The target, a bacterial MoaD/ThiS family protein: MMARVEVQLPSVFTPIVAGRLAFALEAESLRAAWQALRRERPEVGLHLFDENGELRRHVLCFHNDRNSRWLQGGDAPLRDGDTLLFMQAVSGG

The starting binder, a nanobody: QVQLQESGGGLVQAGGSLRLSCAASGNVSSIYAMGWYRQAPGKEREFVAGILDGYTSYADSVKGRFTISRDNAKNTVYLQMNSLKPEDTAVYYCAAWLRLSLTRYWGQGTQVTVSS

Structure prediction before any mutation:
């Protein structure tokens, strides 16, 4: 079942998206949303995903308030109005 | 500071091929990704292809026809453009993204003109 969700990018993406850090996306599941991002926003996808379609080591994705890396099975169904928040972890002490 | 120099542009007939090169110099150790954009007259600059480690990404309009590759030892990215169409006519710009900021550095551009 396709859901309309809000994608939110971290501010470091401002130059790539001309300041449009939030946008709607339609997908059935979290993993399908990542694939749709790769198809529909290839410039954004370059900086979020690796060649296996996984998040890059320094990239986090929250489905609402839950870190995607903590999800059982690594996926979840989406509902209309859900938020996918991408964040970029920085290395440091 | 990073400098990018494109080469390989030119005039080619539809159906033909060109290979673009972009050599990076200066503080190249801070570059983590490179790519190509293009800008046709009267249009906005648009993403064509990018490469980061083993990941390649392409605009839909060029998938299957263009191939990006990178020689890290030479700090050079290439764009192999096959099956060229008049719609591919544009100034092609090399881009580099710096580690940690996603700030883009741009080359000077190289003209590609595809005649029918």
């Amino acid at each position: 079942m396709m859901a309309r969700v809000e994608v939110q990018l971290p501010s470091v993406f401002t130059p790539i998206v001309a300041g449009r850090l939030a946008f709607a996306l339609e997908a059935e599941s979290l993993r399908a949303a990542w694939q749709a991002l790769r198809r529909e926003r290839p410039e954004v996808g370059l900086h979020l995903f690796d060649e296996n379609g996984e998040l890059r080591r320094h990239v986090l994705c929250f489905h609402n308030d839950r870190n995607s890396r903590w999800l059982q099975g690594g996926d979840a169904p989406l509902r209309d109005g859900d938020t996918l928040l991408f964040m970029q972890a920085v290395s440091g002490g | 500071q990073v400098q990018l120099q494109e080469s390989g542009g030119g005039l080619v007939q539809a159906g033909g091929s060109l290979r673009l090169s972009c050599a990076a110099s200066g503080n190249v150790s801070s570059i983590y990704a490179m790519g190509w954009y293009r800008q046709a007259p009267g249009k906005e600059r648009e993403f064509v292809a990018g490469i980061l480690d083993g990941y390649t990404s392409y605009a839909d309009s060029v998938k299957g026809r263009f191939t990006i590759s990178r020689d890290n030892a030479k700090n050079t990215v290439y764009l192999q453009m096959n099956s060229l169409k008049p719609e591919d006519t544009a100034v092609y710009y090399c881009a580099a993204w710096l580690r940690l900021s996603l700030t883009r550095y741009w080359g000077q551009g190289t003209q590609v003109t595809v005649s029918s």

The site comprised the target's helical residues Val12, Phe13, Pro15, Ile16, Arg39, Pro42, Glu43, Leu46 and His47, plus loop residues Phe49, Asp50, Glu51 and Arg56. The nanobody met it with all three CDR loops and two framework residues. Numbering is sequential along each chain, with no antibody scheme applied.

All structures and effects on binding were computed, and none has been tested experimentally. Each round was compared with the baseline, the best design up to that point.

## Round 1: position 32

With lysine in place of Tyr32 in CDR1, predicted affinity slipped. Tyrosine had packed against and hydrogen-bonded to the target's His47, whereas lysine only grazed His47 and Gln88. The binder's Tyr55 also lost its hydrogen bond to the target's Arg38. A flexible, charged chain was probably a poor substitute for a ring beside the histidine.

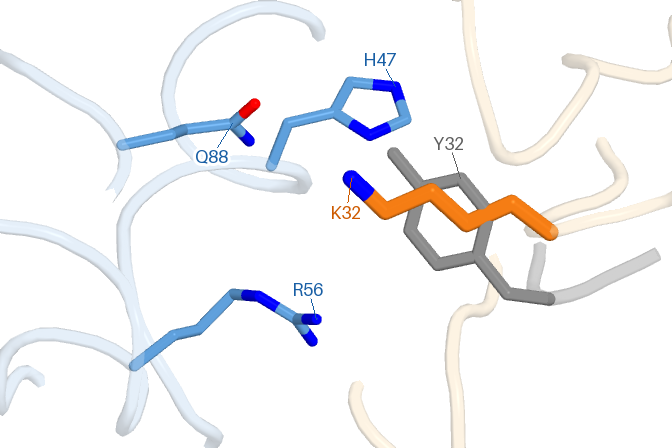
Lysine (orange) in place of Tyr32 (gray), with the target's His47, Arg56 and Gln88 in blue. Each close-up shows one of several predicted models, with close polar atoms joined by dashes; the text goes by what most predictions agree on, which may be fewer bonds.

## Round 2: position 57

Asparagine in place of Ser57 in CDR2 probably made a far worse binder. Serine had hydrogen-bonded to the backbone of the target's Pro42 and rested against Pro42 and Leu46. The variant had no reliable pose, perhaps because the larger amide lacked room.

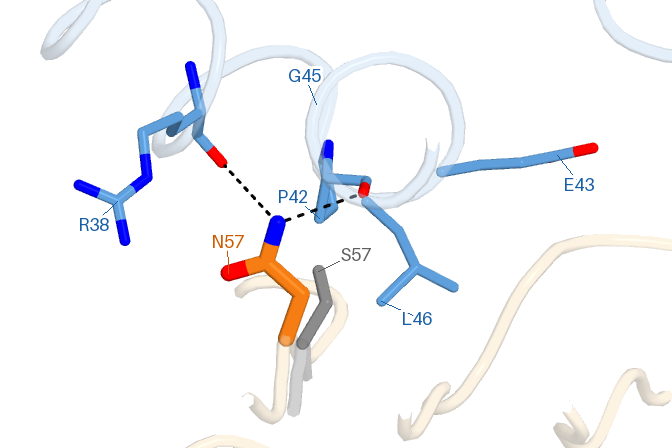
Asparagine in place of Ser57, near the target's Pro42, Glu43 and Leu46.

## Round 3: positions 56 and 57

Proline in place of Thr56, with glycine in place of Ser57, was expected to weaken binding greatly. Threonine had made no lasting target contact, and no dependable pose emerged for the pair. Proline restricts a backbone and glycine loosens it, so either could have disturbed CDR2.

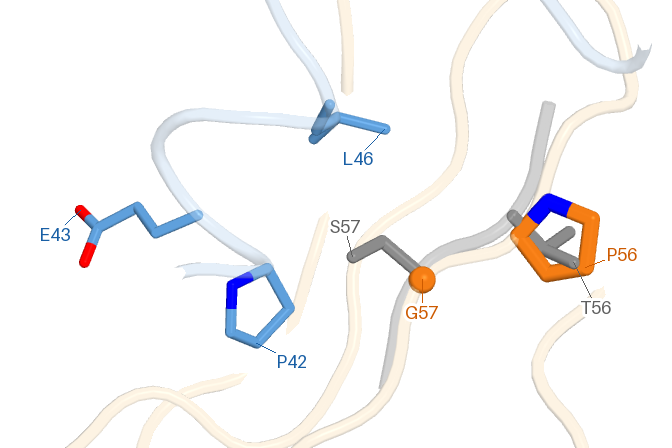
Proline and glycine in place of Thr56 and Ser57, near the target's Pro42, Glu43 and Leu46.

## Round 4: position 57

With glycine in place of Ser57 alone, the modeled binder performed like the baseline and was not kept. Glycine made no consistent target contact, so serine's hydrogen bond appeared dispensable. This pointed to proline, alone or in combination, as the trouble in round 3.

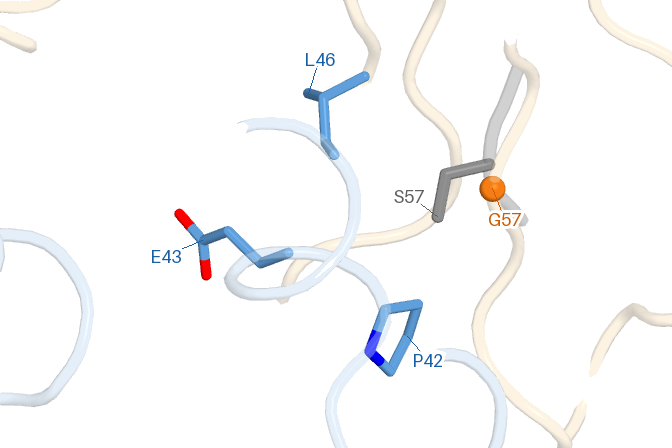
Glycine in place of Ser57, near the target's Pro42, Glu43 and Leu46.

## Round 5: positions 52 and 55

Tryptophan in place of Leu52, with methionine in place of Tyr55, was likely a major setback. Leucine had packed against the target's Leu46 and Arg56, while tyrosine had spanned residues from Arg38 to Glu51. The variant's placement was too uncertain to show which mutation mattered.

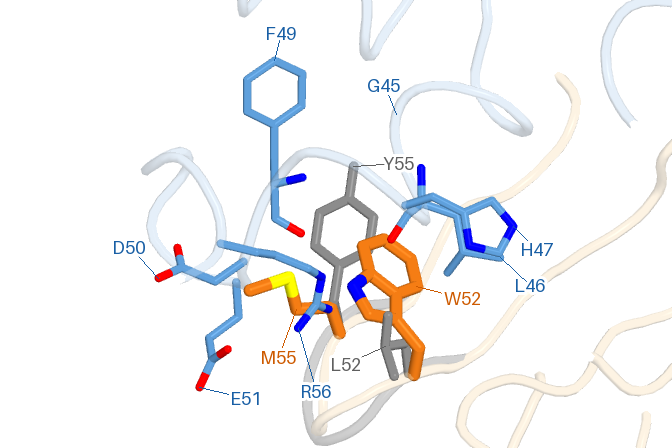
Tryptophan and methionine in place of Leu52 and Tyr55, overlaid on the earlier pose near the target's Leu46, Glu51 and Arg56.

## Round 6: position 57

With histidine in place of Ser57, predicted affinity fell steeply, and no convincing complex formed. A ring probably could not fit where serine had nestled against the target's Pro42 and Leu46.

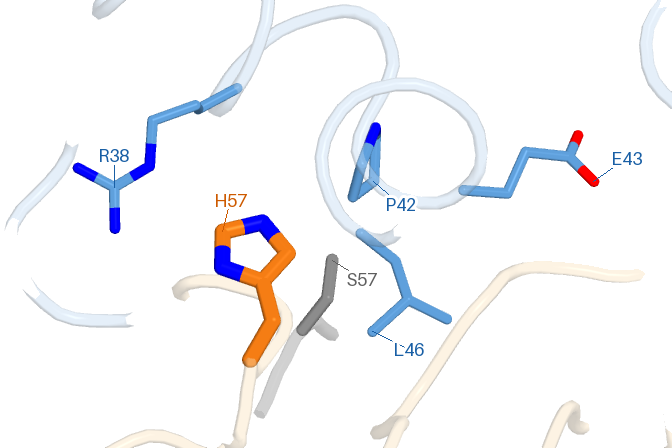
Histidine in place of Ser57, near the target's Arg38, Pro42 and Leu46.

## Round 7: position 57

Arginine in place of Ser57 probably gave a much poorer binder. It too lacked a reliable pose. Asparagine, histidine and arginine differ in chemistry but are all larger than serine, which suggested a size limit beside the target's Pro42.

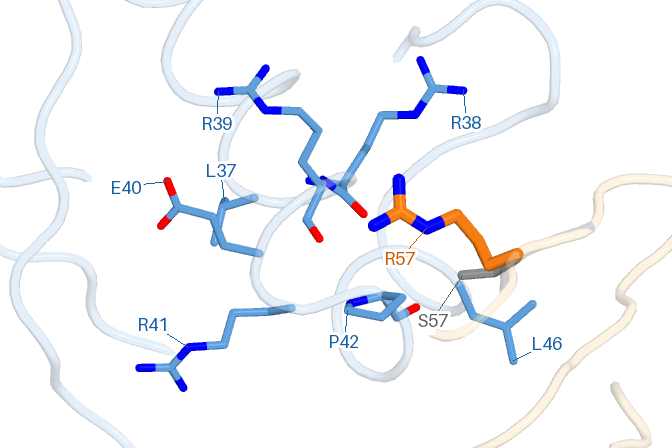
Arginine in place of Ser57, overlaid on the earlier pose near the target's Arg38, Pro42 and Leu46.

## Round 8: positions 52 and 57

Valine in place of Leu52, with aspartate in place of Ser57, was expected to weaken binding sharply. No trustworthy pose was found. Valine may have fallen short of the target's Leu46 and Arg56, and aspartate may have crowded Pro42, but the effects could not be separated.

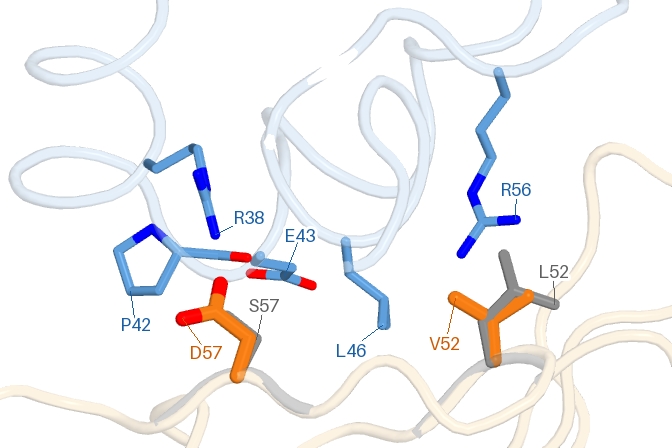
Valine and aspartate in place of Leu52 and Ser57, overlaid on the earlier pose near the target's Pro42, Leu46 and Arg56.

## Round 9: positions 50 and 52

With proline in place of Gly50 and phenylalanine in place of Leu52, the modeled binder badly underperformed the baseline. Glycine had only brushed the target's Leu46, and the variant could not be placed with confidence. A stiffer backbone, a bulkier ring or both may have disrupted CDR2.

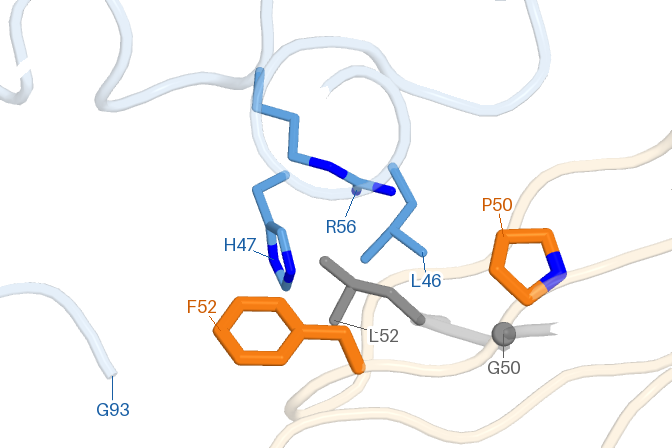
Proline and phenylalanine in place of Gly50 and Leu52, near the target's Leu46, His47 and Arg56.

## Round 10: position 59

Isoleucine in place of Ala59 was likely an improvement, and it entered the baseline. Both side chains only skimmed the target's Pro42, so the contacts did not explain the gain.

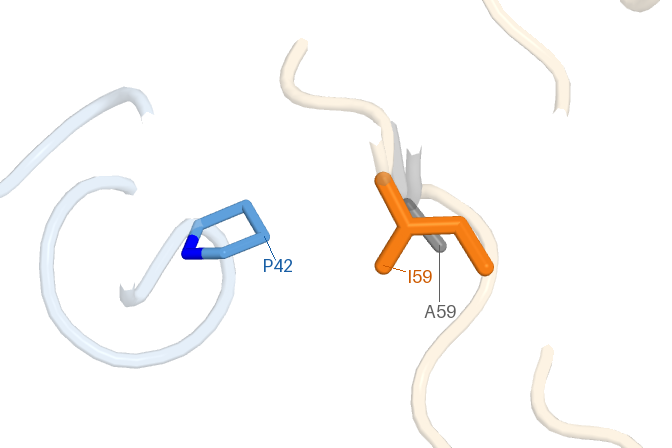
Isoleucine in place of Ala59, near the target's Pro42.

## Round 11: position 55

With threonine in place of Tyr55, predicted affinity climbed, and the mutation was carried forward. Threonine gave up tyrosine's contacts with the target's Arg38, Gly45 and Leu46 but still packed against Asp50 and Glu51. It also hydrogen-bonded to Arg56 and to Glu51, including that residue's backbone.

The gain came even though the binder's Asp53 lost its salt bridge to the target's Arg56. A small polar side chain may simply have suited this charged loop better than a large ring.

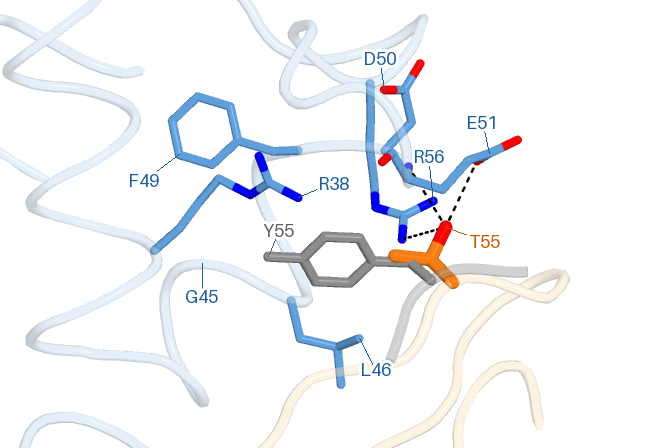
Threonine in place of Tyr55, near the target's Arg38, Asp50, Glu51 and Arg56.

## Round 12: position 104

Leucine in place of Arg104 in CDR3 probably made a far worse binder. Arginine had formed a salt bridge with the target's Glu43, hydrogen-bonded to the Pro15 backbone and packed against Ile16. Leucine, shorter and uncharged, hardly reached Pro15.

The binder's Tyr37 also lost its hold on the target's Glu43, and Tyr32 lost its hydrogen bond to His47. Arginine therefore seemed to steady the wider interface.

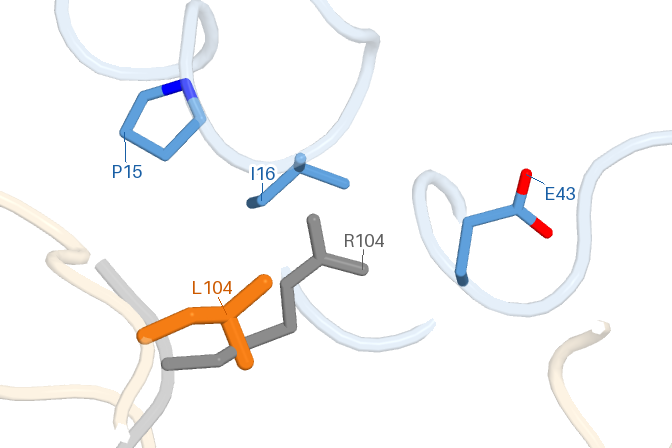
Leucine in place of Arg104, near the target's Pro15, Ile16 and Glu43.

## Round 13: position 51

Proline in place of Ile51 was expected to weaken binding severely. Isoleucine had scarcely met the target's Leu46, yet the variant had no dependable pose. Proline, which lacks a backbone NH, may have distorted the strand leading into the CDR2 turn.

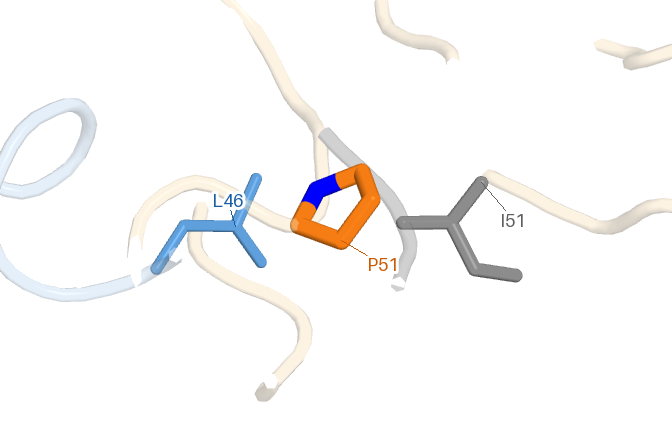
Proline in place of Ile51, overlaid on the earlier pose near the target's Leu46.

## Round 14: positions 57 and 59

With histidine in place of Ser57 and glutamate in place of Ile59, the modeled binder fell far below the baseline. Both positions had faced the target's Pro42, and no credible pose remained. Histidine alone had done similar damage in round 6, so glutamate's effect stayed unknown.

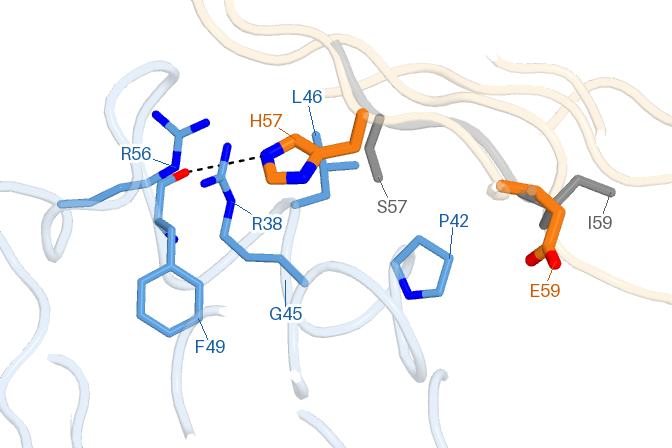
Histidine and glutamate in place of Ser57 and Ile59, near the target's Arg38, Pro42 and Leu46.

## Round 15: positions 57 and 103

Alanine in place of Ser57, with glutamate in place of Thr103, was likely an improvement, and both joined the baseline. Alanine gave up serine's hydrogen bond but packed against the target's Pro42 and Leu46, a plausible fit for a methyl group. Glutamate packed against the target's Pro15, which threonine had only grazed. Neither mutation was tried alone, so the credit belonged to the pair.

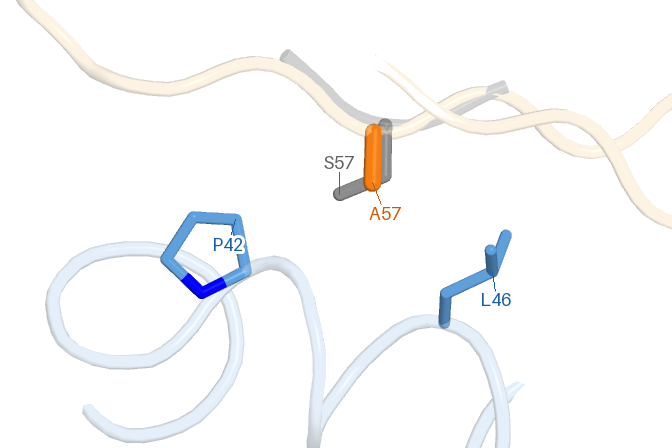
Alanine in place of Ser57, near the target's Pro42 and Leu46.

## Round 16: position 55

With serine in place of Thr55, predicted affinity was roughly preserved, and the baseline kept threonine. Serine still packed against the target's Asp50 and Glu51 but lost threonine's hydrogen bonds, while the binder's Asp53 regained its salt bridge to the target's Arg56. Either those changes offset each other, or small size mattered more than the particular bonds.

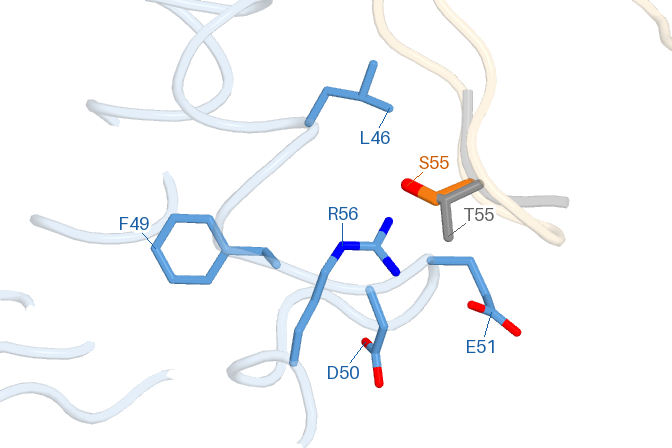
Serine in place of Thr55, near the target's Asp50, Glu51 and Arg56.

## Round 17: position 101

Threonine in place of Ser101 probably made a worse binder. Both residues made only glancing contact with the target's Val12, but the binder's Glu103 stopped packing against the target's Pro15. The extra methyl group may have shifted CDR3.

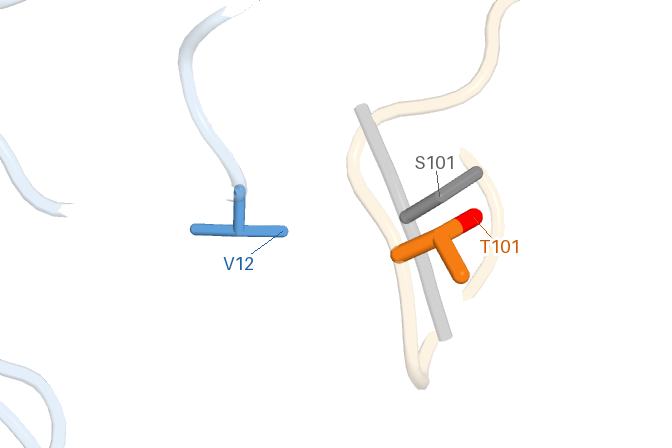
Threonine in place of Ser101, near the target's Val12.

## The final design

The best design came from round 15 and carried Thr55, Ala57, Ile59 and Glu103. It was predicted to bind far better than the start, with a confidently modeled interface.

Its sequence: QVQLQESGGGLVQAGGSLRLSCAASGNVSSIYAMGWYRQAPGKEREFVAGILDGTTAYIDSVKGRFTISRDNAKNTVYLQMNSLKPEDTAVYYCAAWLRLSLERYWGQGTQVTVSS

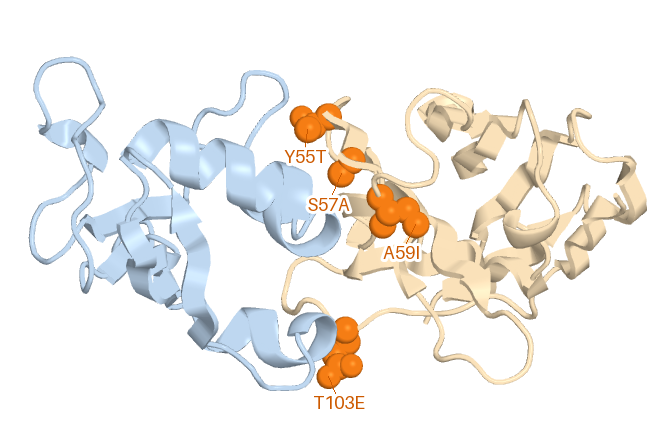
The final complex, with the target in pale blue, the binder in pale orange and the mutated side chains as orange spheres.

## What this target wants

The predictions favored keeping Arg104, whose reach and positive charge suited the target's Pro15, Ile16 and Glu43, and the aromatic Tyr32 against the target's His47. In CDR2 they favored a small polar residue at 55, facing the target's Asp50 and Glu51, and nothing larger than serine at 57, facing Pro42 and Leu46. Isoleucine at 59 helped for unclear reasons, and Glu103 was favored in company with Ala57.

The binder's Tyr37, Phe47, Trp97 and Leu102 supplied further packing but were never varied. Leu52 sat against the target's Leu46, His47 and Arg56 and looked worth keeping, although it was only ever changed alongside another residue.

The predictions argued against bulk at 57, lysine at 32, leucine at 104 and threonine at 101. Every variant with a new proline in CDR2 also fared badly, even where the original residue had little contact with the target.